Target: VacJ from Phaeodactylibacter.

Target sequence: MDFYKINRTALVVKPKPALIEWANEVFPEQPLDYADMDQHDEADIFLLPDFEDVEDVLSHLKANVEDLLSVLLEGWSLDENDWPETLDWALFERFYDYHVETMVTDTIEED

Starting minibinder: SEEEQEEYEKRAVALLALIPDADVEEMKEILDELEDVIKESGDPKIKIYVYQQIKVRKYLYEEEEKELAIEFLKKLRRQ

A model of the two together, with the target as the first chain:
């Protein structure tokens, strides 16, 4: 079996300062410092369908950006009234840096 | 119901707000109550929210409280 053969594309997202500024407004009880947090924060990773190229991945992400942002923002506030009114690609890029990786290896045997 | 769901959400938020001032024994109690809220609500959104909030803030905790948080996060992942 070819160990670098993959059936998934990974989306790796990390918070930007604007997200942390918003998060501190909605949960001021324990504020985060972006510079400090960035040294300790782990990225969020989403396993996407297998795409042939980056253009297809970006098209998929943009088409589903409202759902993507909803999942991400639920981790920061359960009250949707706290969320920005428009959940679009511009908001995603304002709140997150991201990378797409197509070489994903799973070392756990599945079947 | 929607009213019960909102009450679980408010309790989760209130418990998380207590962590900054908690000592180790209080932290254990807060984490146990958070686990109960997650189980009683049966709502995966509350579980994801609690997980994320502790994950991003655990670097701020005192060492023993940080270890409790790491163990709690492991427990949530296995559910």
């Amino acid at each position: 079996m070819d160990f670098y053969k993959i059936n998934r594309t990974a989306l790796v997202v990390k918070p930007k300062p604007a997200l942390i500024e918003w998060a501190n407004e909605v949960f001021p009880e324990q504020p985060l410092d972006y510079a400090d947090m960035d040294q300790h924060d782990e990225a969020d990773i989403f396993l996407l369908p297998d795409f042939e190229d980056v253009e297809d991945v970006l098209s998929h992400l943009k088409a589903n950006v409202e759902d993507l942002l909803s999942v991400l923002l639920e981790g920061w506030s359960l009250d949707e009234n706290d969320w920005p009114e428009t959940l679009d690609w511009a908001l995603f890029e304002r709140f997150y840096d991201y990378h797409v990786e197509t070489m994903v290896t799973d070392t756990i045997e599945e079947d | 119901s929607e009213e019960e769901q909102e009450e679980y959400e408010k309790r989760a938020v209130a418990l998380l707000a207590l962590i900054p001032d908690a000592d180790v024994e209080e932290m254990k109690e807060i984490l146990d109550e958070l686990e109960d809220v997650i189980k009683e609500s049966g709502d995966p959104k509350i579980k994801i929210y609690v997980y994320q909030q502790i994950k991003v803030r655990k670097y701020l905790y005192e060492e023993e409280e940080k270890e409790l948080a790491i163990e709690f996060l492991k427990k949530l992942r296995r559910q």

All structures and binding outcomes here are computed predictions, and none was measured.

## Mutant 1

The binder received phenylalanine in place of Tyr49, asparagine in place of Gln52 and arginine in place of Lys55. Tyr49 had lain along target Gly75 to Leu78, Gln52 had touched Gly75, and Lys55 had met target Glu42 and formed a salt bridge with Asp44.

Predicted affinity was higher than for the starting design, and this became the baseline. Asn52 hydrogen-bonded to the target's Gly75 backbone, while Arg55 kept the salt bridge, reached Asp41 and bonded to the Ala43 backbone. Phe49 stayed against target Trp76 to Leu78. The added backbone bonds probably helped, though no single change could be credited.

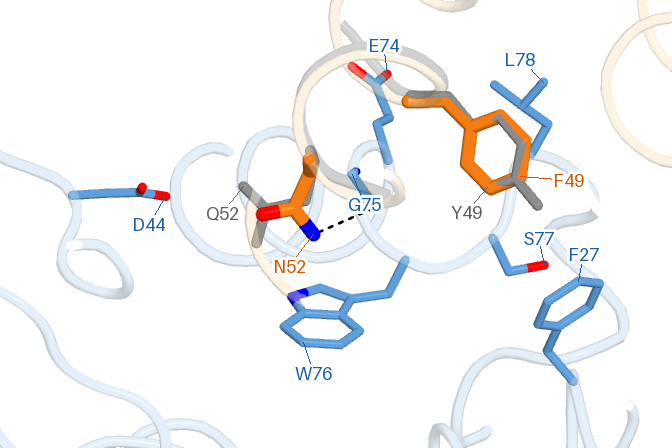
Phenylalanine in place of Tyr49 and asparagine in place of Gln52 near target Gly75 to Leu78, with old side chains gray, new ones orange and target residues blue. Only one of the repeated predictions is pictured each time, with dashes for its possible hydrogen bonds; a bond that most other predictions lack is treated as absent in the text.

## Mutant 2

The changes were phenylalanine in place of Ile46, tyrosine in place of Phe49, glycine in place of Asn52 and arginine in place of Tyr59. On the target, Ile46 had grazed Leu78, Phe49 had covered Trp76 to Leu78, Asn52 had bonded to Gly75, and Tyr59 had contacted Leu32, Asp33, Asp36 and Met37.

This mutant ranked far worse than the baseline and was dropped. Gly52 lost the hydrogen bond, and Arg59 left target Leu32 and Asp33 while reaching Asp38. Those losses may have outweighed Phe46's closer contact with target Leu78.

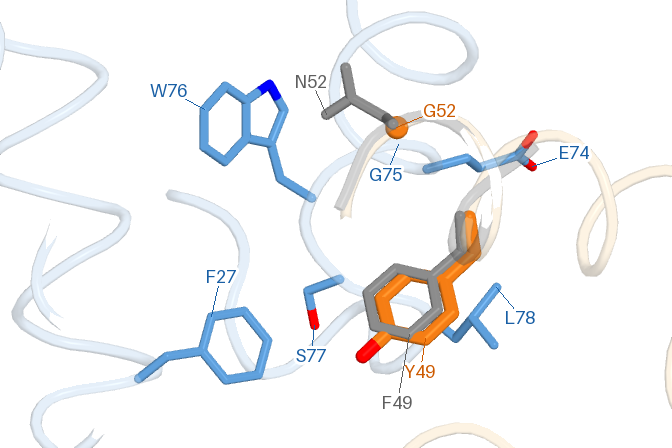
Tyrosine in place of Phe49 and glycine in place of Asn52, with target Glu74 to Leu78.

## Mutant 3

Aspartate went in place of Val56, which had nestled among target Leu32, Met37 and Trp76.

The change was computed to be strongly unfavorable, so valine stayed. Asp56 lost contact with target Leu32, and binder Asn52 and Gln53 lost their bonds to the target's Gly75 backbone. Burying a carboxylate among nonpolar side chains is costly, which likely unsettled the neighboring contacts too.

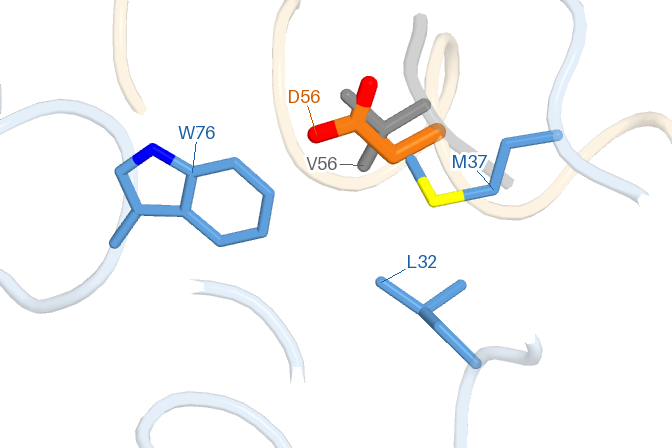
Aspartate in place of Val56, with target Leu32, Met37 and Trp76.

## Mutant 4

Methionine was put in place of Arg55, which had engaged the target's acidic stretch from Asp41 to Asp44.

Predicted affinity was lower, and arginine was retained. Met55 touched only target Glu42. Although long and flexible, methionine has neither a charge nor a side-chain hydrogen-bond donor, so the missing Asp44 salt bridge and Ala43 backbone bond were the likely cost.

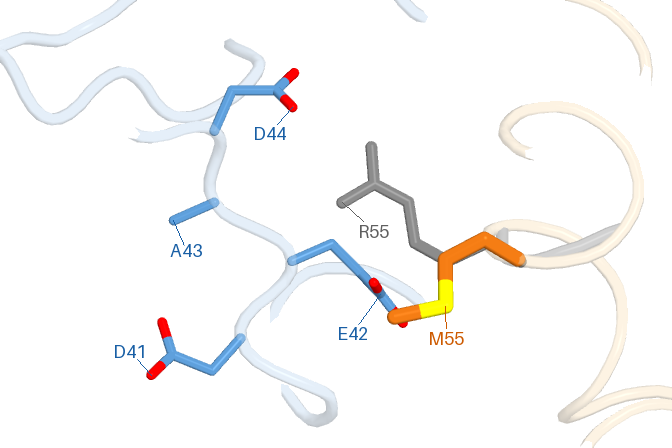
Methionine in place of Arg55, with target Asp41 to Asp44.

## Mutant 5

This mutant carried histidine in place of Lys45, aspartate in place of Arg55 and arginine in place of Tyr59. Lys45 had touched target Glu74, Arg55 had paired with target Asp44, and Tyr59 had rested against target Leu32, Asp36 and Met37.

By the model it was less likely to bind, and the baseline stood. His45 hydrogen-bonded to target Glu74 and Arg59 formed a salt bridge with Asp36, but Asp55 put a negative charge beside target Glu42. That repulsion and the loss of the tyrosine ring plausibly outweighed the gains.

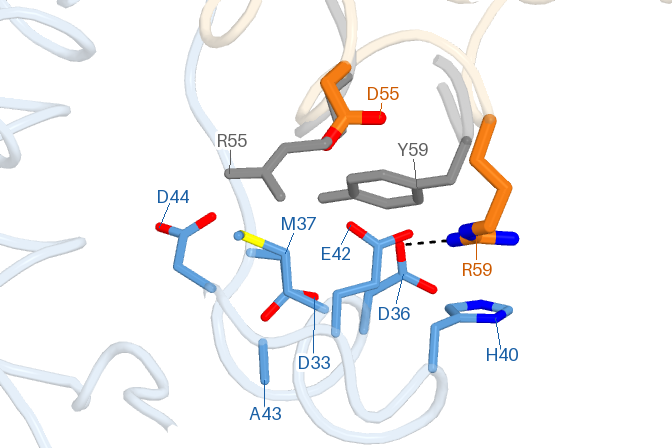
Arginine in place of Tyr59 and aspartate in place of Arg55, with target Asp36, His40, Glu42 and Asp44.

## Mutant 6

The binder took isoleucine in place of Val13, arginine in place of Asn52, and phenylalanine in place of both Lys58 and Tyr59. Val13 had skimmed target Phe27, and Lys58 had paired with target Asp41. Asn52 and Tyr59 had bonded to the target backbone at Gly75 and Asp33, respectively.

The set was predicted to destabilize the complex greatly and was discarded. Arg52 gained a salt bridge to target Asp44, but those backbone bonds disappeared, and Ile13 and Phe58 made no lasting contact. Removing polar groups from this face probably contributed.

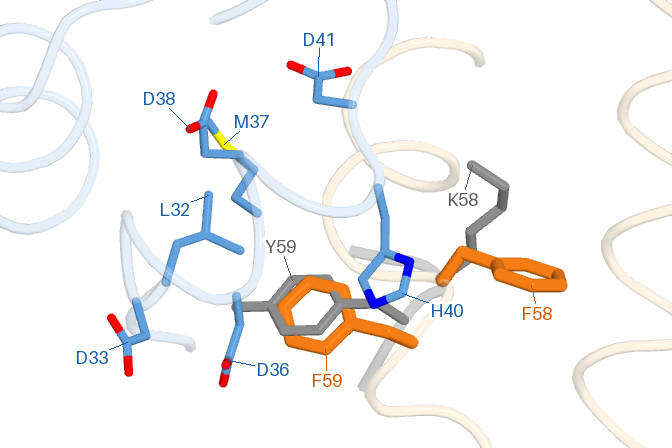
Phenylalanine in place of Tyr59 and Lys58, with target Asp33, Asp36, Met37 and Asp41.

## Mutant 7

Lysine went in place of Ala17, a residue on the binder's first helix that had touched target Phe27.

The change was computed to be favorable and joined the baseline. Lys17 kept that contact and formed a salt bridge with target Glu29. Binder Leu16 also met target Phe27, and Asn52 met Trp76. Lysine seemed to suit this loop by offering a hydrocarbon stem to the ring and a positive tip to the acid.

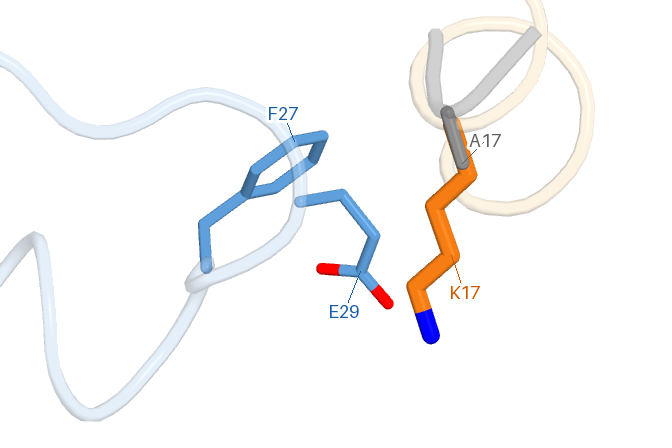
Lysine in place of Ala17, with target Phe27 and Glu29.

## Mutant 8

The changes were arginine in place of Lys45, tyrosine in place of both Arg55 and Arg57, and tryptophan in place of Tyr59. On the target, Lys45 had touched Glu74, Arg55 had engaged Asp41 to Asp44, and Arg57 and Tyr59 had bonded to the backbone at Gln30 and Asp33.

Predicted affinity was much lower, and none was kept. Tyr55 retained only target Glu42, Tyr57 lost the Gln30 hydrogen bond, and Trp59 shifted to His40 and Glu42. The larger rings apparently could not replace the original polar contacts.

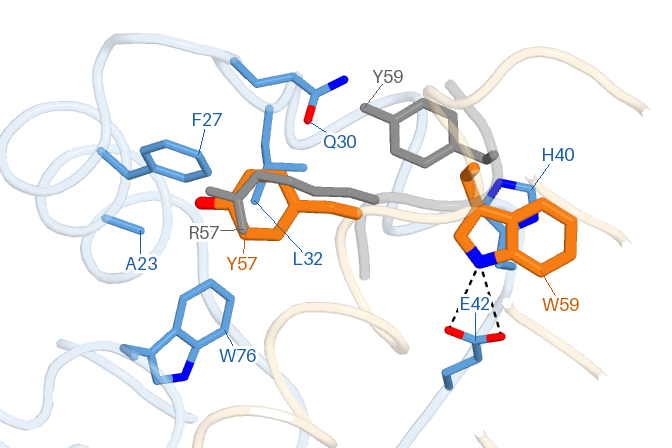
Tyrosine in place of Arg57 and tryptophan in place of Tyr59, with target Gln30, Leu32, His40 and Glu42.

## Mutant 9

This mutant had histidine in place of Phe49, lysine in place of Arg55 and asparagine in place of Arg57. Phe49 had covered target Trp76 to Leu78, Arg55 had spanned Asp41 to Asp44, and Arg57 had contacted target Phe27, Gln30 and Leu32.

It ranked worse and was set aside. His49 added bonds to the target backbone at Glu74 and Gly75, and Lys55 preserved the Asp44 salt bridge. The short Asn57 hardly reached the target, however, and binder Leu16 and Lys17 came off Phe27. A looser hold on that loop may explain the result.

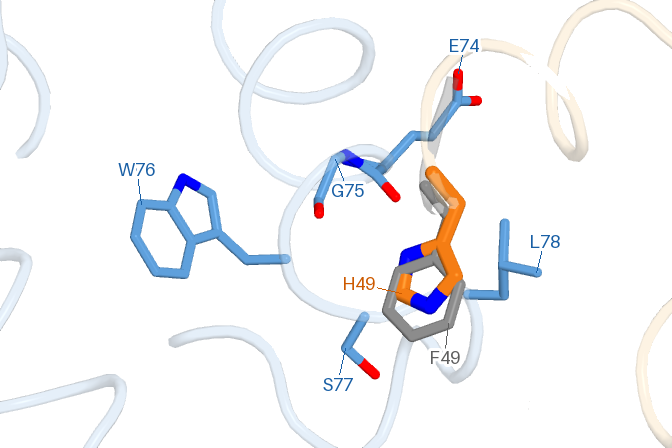
Histidine in place of Phe49, with target Glu74 to Leu78.

## Mutant 10

The binder received glycine in place of Ser1, glutamine in place of Glu9, valine in place of Leu16 and leucine in place of Ile46. Ser1 had had no regular partner, Leu16 had touched target Phe27, and Glu9 and, faintly, Ile46 had touched target Leu78.

Predicted affinity was essentially unchanged, so the baseline remained. Each new residue behaved much like the old one, as might be expected of mild changes at or beyond the interface's edge.

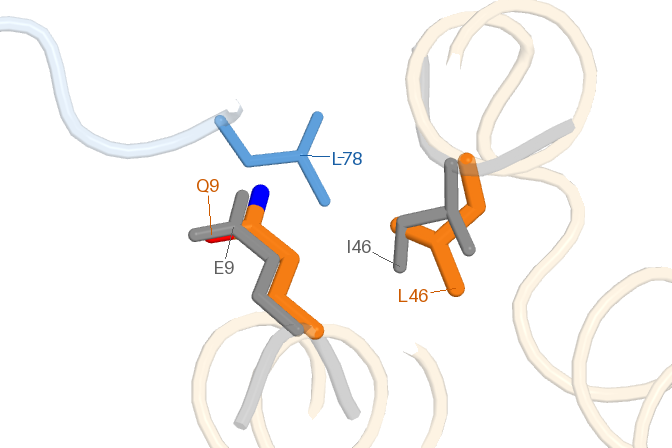
Glutamine in place of Glu9 and leucine in place of Ile46, with target Leu78.

## Mutant 11

Leucine went in place of Lys17, serine in place of Leu60 and asparagine in place of Tyr61. Lys17 had engaged target Phe27 and Glu29, while Leu60 and, marginally, Tyr61 had touched target Gln30.

The mutant was far less likely to bind, by the model, and was dropped. It could not be placed reliably on the target, so no new contacts were available to explain the result, although leucine cannot form lysine's salt bridge.

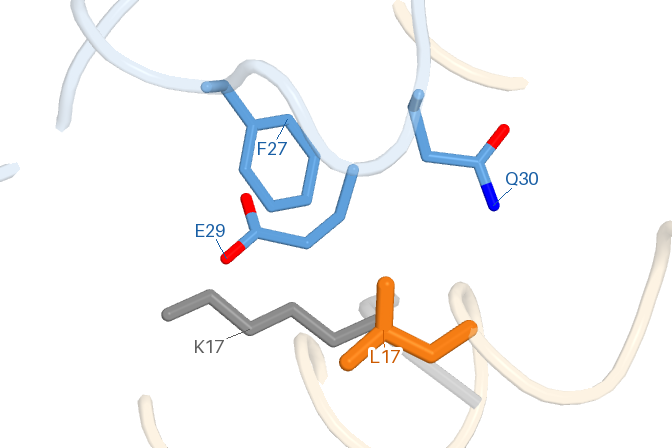
Leucine in place of Lys17, with target Phe27, Glu29 and Gln30.

## Mutant 12

The changes were aspartate in place of Glu9 and isoleucine in place of both Phe49 and Leu60. Glu9 had touched target Leu78, Phe49 had lain over Trp76 to Leu78, and Leu60 had met target Gln30.

Together they were computed to be highly unfavorable and were not adopted. The new residues kept those partners, but binder Arg55 lost target Asp41 and its Ala43 bond, and Lys58 lost its Asp41 salt bridge. A branched side chain may fit position 49 less well than a flat ring, though the local contacts did not show why.

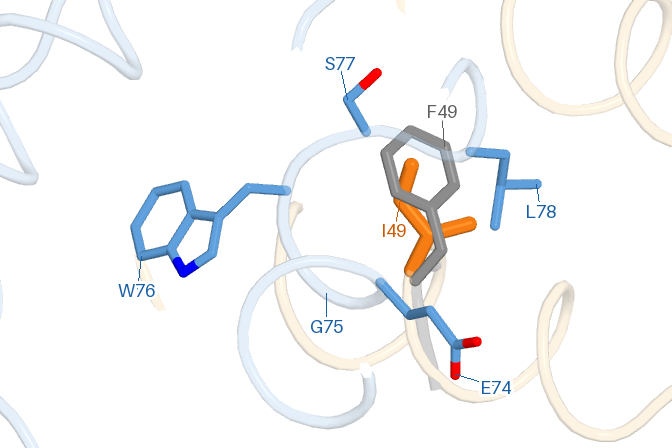
Isoleucine in place of Phe49, with target Glu74 to Leu78.

## Mutant 13

This mutant carried alanine in place of Lys17, tyrosine in place of Phe49 and lysine in place of Glu65. Lys17 had engaged target Phe27 and Glu29, Phe49 had covered target Trp76 to Leu78, and Glu65 had lain outside the interface.

Predicted affinity was lower, leaving the baseline in place. Ala17 made no lasting contact, while Tyr49 kept phenylalanine's partners. Losing the salt bridge to target Glu29 was a plausible cause, consistent with mutant 7.

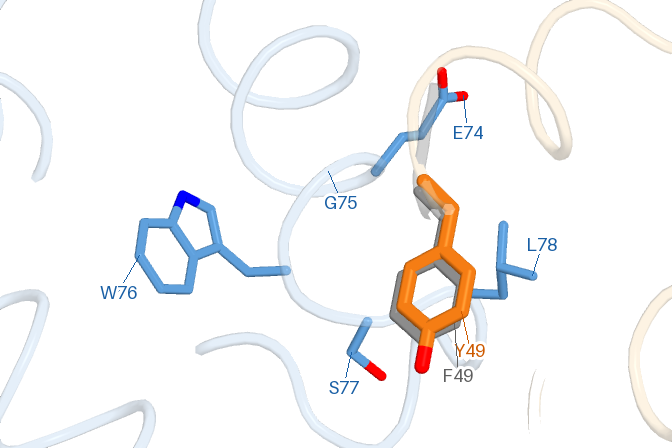
Tyrosine in place of Phe49, with target Glu74 to Leu78.

## Mutant 14

The binder took glutamine in place of Glu9, serine in place of Pro44 and leucine in place of Tyr61. Glu9 had touched target Leu78, Tyr61 had brushed target Gln30, and Pro44 had had no regular partner.

The combination ranked worse and was not kept. Contacts at the changed positions stayed the same and did not explain this. Elsewhere, binder Leu16, Asn52 and Arg55 lost touch with target Phe27, Trp76 and Asp41, respectively, suggesting an indirect shift.

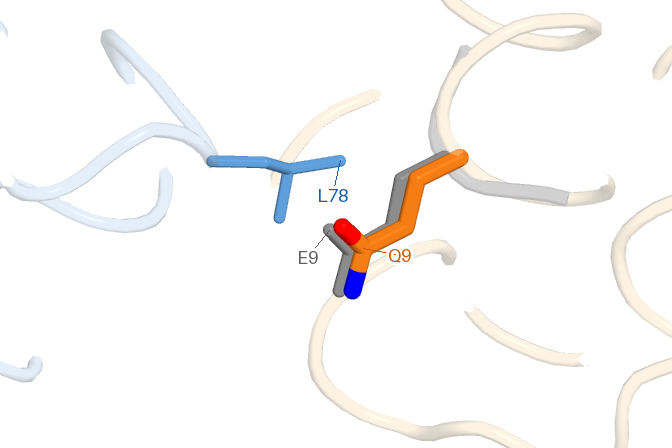
Glutamine in place of Glu9, with target Leu78.

## Mutant 15

The changes were alanine in place of Lys17, valine in place of Ile38, tyrosine in place of Phe49 and threonine in place of Asn52. On the target, Lys17 had paired with Glu29, Phe49 had covered Trp76 to Leu78, and Asn52 had bonded to Gly75. Binder Ile38 had sat outside the interface.

The set was predicted to destabilize the complex and was dropped. Tyr49 additionally reached target Glu74, but Ala17 gave up the salt bridge and Thr52 the backbone bond, which probably mattered more.

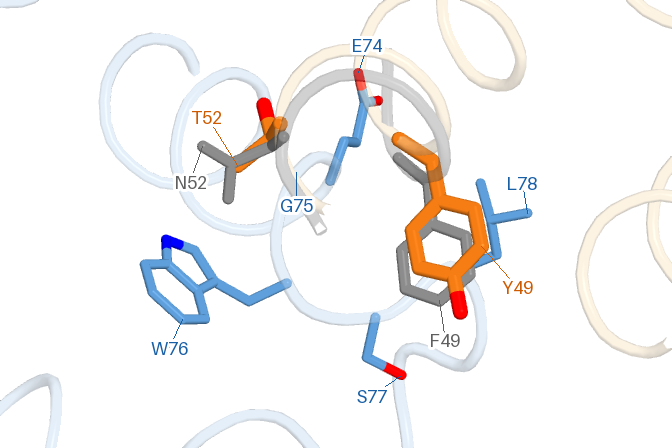
Tyrosine in place of Phe49 and threonine in place of Asn52, with target Glu74 to Leu78.

## Mutant 16

This mutant had glutamate in place of Lys28, tyrosine in place of both Glu35 and Ile48, and serine in place of Glu62. Of these binder residues, only Ile48 had reached the target, just grazing Gly75.

It was more likely to bind, by the model, and all four changes entered the baseline. Tyr48 lay against target Leu72, Glu74 and Gly75 and hydrogen-bonded to Asp44, while neighboring Phe49 gained contact with Glu74 and Gly75. A ring long enough to span the gap, tipped with a hydroxyl, offered a plausible explanation. The other changes made no direct contact but could also have contributed.

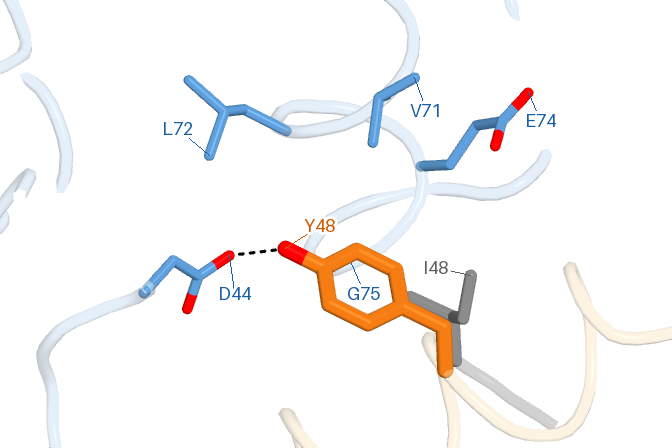
Tyrosine in place of Ile48, with target Asp44, Leu72, Glu74 and Gly75.

## Mutant 17

The binder received valine in place of Leu16, arginine in place of Pro20, leucine in place of Arg55 and valine in place of Tyr59. On the target, Leu16 had touched Phe27, Pro20 had met Gln30, Arg55 had paired with Asp41 and Asp44, and Tyr59 had contacted Leu32, Asp33, Asp36 and Met37.

Predicted affinity was far lower, and the baseline held. Arg20 bonded to the target's Glu29 backbone, but Leu55 formed no salt bridges and Val59 scarcely reached Asp36. These shorter, nonpolar side chains likely gave up more than Arg20 supplied.

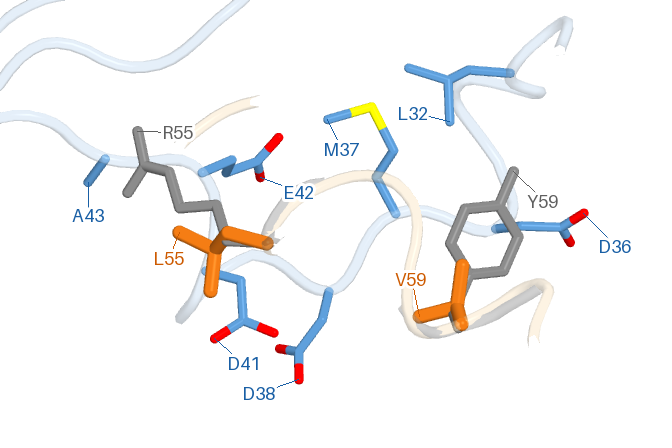
Leucine in place of Arg55 and valine in place of Tyr59, with target Asp36, Met37, Asp41 and Glu42.

## Mutant 18

The changes were glutamate in place of Lys17, glycine in place of Lys45, leucine in place of Val56 and phenylalanine in place of Tyr59. The lysines had contacted target Glu29 and Glu74, respectively. Val56 had sat among target Leu32, Met37 and Trp76, and Tyr59 had bonded to the Asp33 backbone.

This mutant ranked much worse and was discarded. Glu17 faced the like charge of target Glu29, Gly45 kept only faint contacts, Leu56 traded target Met37 for Glu42, and Phe59 retained only Asp36. Repulsion and a poorer fit probably both played a part.

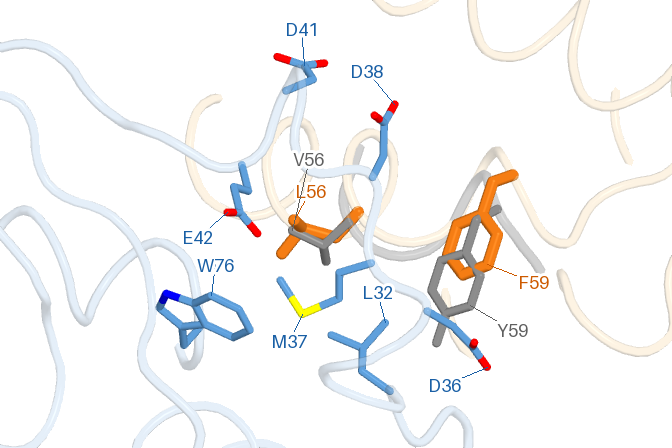
Leucine in place of Val56 and phenylalanine in place of Tyr59, with target Leu32, Asp36, Met37 and Trp76.

## Mutant 19

Tyrosine went in place of Lys17, threonine in place of Val56 and arginine in place of Tyr59. Lys17 had engaged target Phe27 and Glu29, while Val56 and Tyr59 had both rested against target Leu32 and Met37.

The changes were computed to be strongly unfavorable and were left out. Tyr17 kept target Phe27 but lost Glu29, Thr56 lost Met37, and Arg59 turned to Asp38 and the Asp36 backbone. The missing salt bridge and thinner nonpolar contact were the likely reasons.

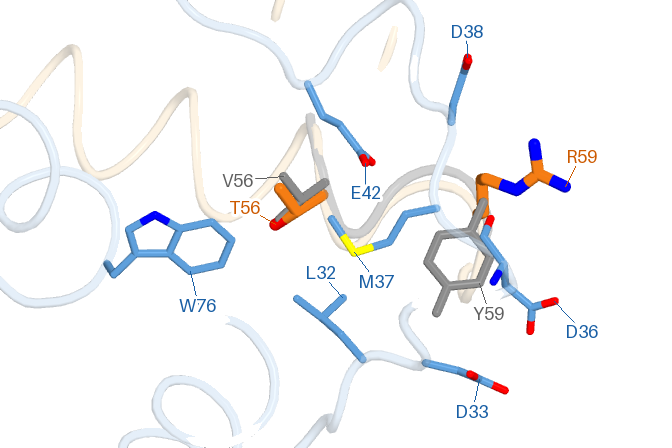
Arginine in place of Tyr59 and threonine in place of Val56, with target Leu32, Asp36, Met37 and Asp38.

## Final design

The best design was mutant 16, which also carried the changes from mutants 1 and 7. It ranked far better than the starting design, and its interface was predicted with confidence.

Final sequence: SEEEQEEYEKRAVALLKLIPDADVEEMEEILDELYDVIKESGDPKIKYFVYNQIRVRKYLYSEEEKELAIEFLKKLRRQ

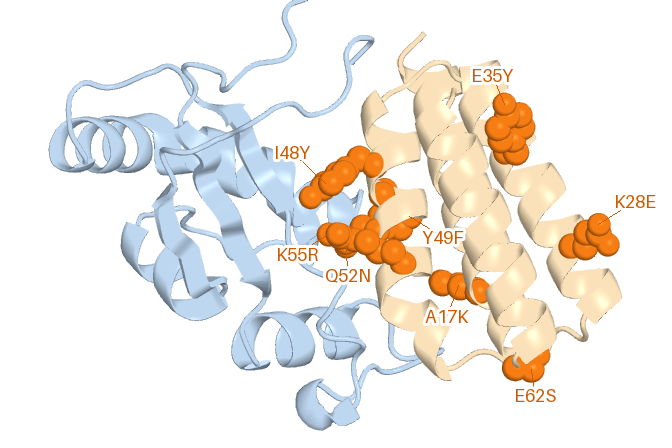
The final complex, with the target pale blue, the binder pale orange and side chains that differ from the start as orange spheres.

## What the predictions favor

The binder's third helix carried most of the modelled interface. At its center, the predictions favored a small nonpolar valine at position 56, against target Leu32, Met37 and Trp76. They favored tyrosine at 48 and phenylalanine at 49 along the target's Leu72 to Leu78 segment, and tyrosine at 59 for its contact with target Leu32 and Met37 and its bond to Asp33. Binder Asn52, Gln53 and Arg57 supplied hydrogen bonds to the target backbone.

Around this core, long positive side chains suited the acidic surface: arginine at 55 for target Asp41 and Asp44, lysine at 58 for Asp38 and Asp41, and lysine at 17, on the first helix, for Glu29. Only binder positions 17, 55 and 56 were changed alone, so the other preferences are less certain.

The predictions argued against negative charge at 17, 55 or 56, an uncharged residue at 55, and replacements at 52, 57 or 59 that gave up the existing backbone bonds, even when new contacts formed elsewhere.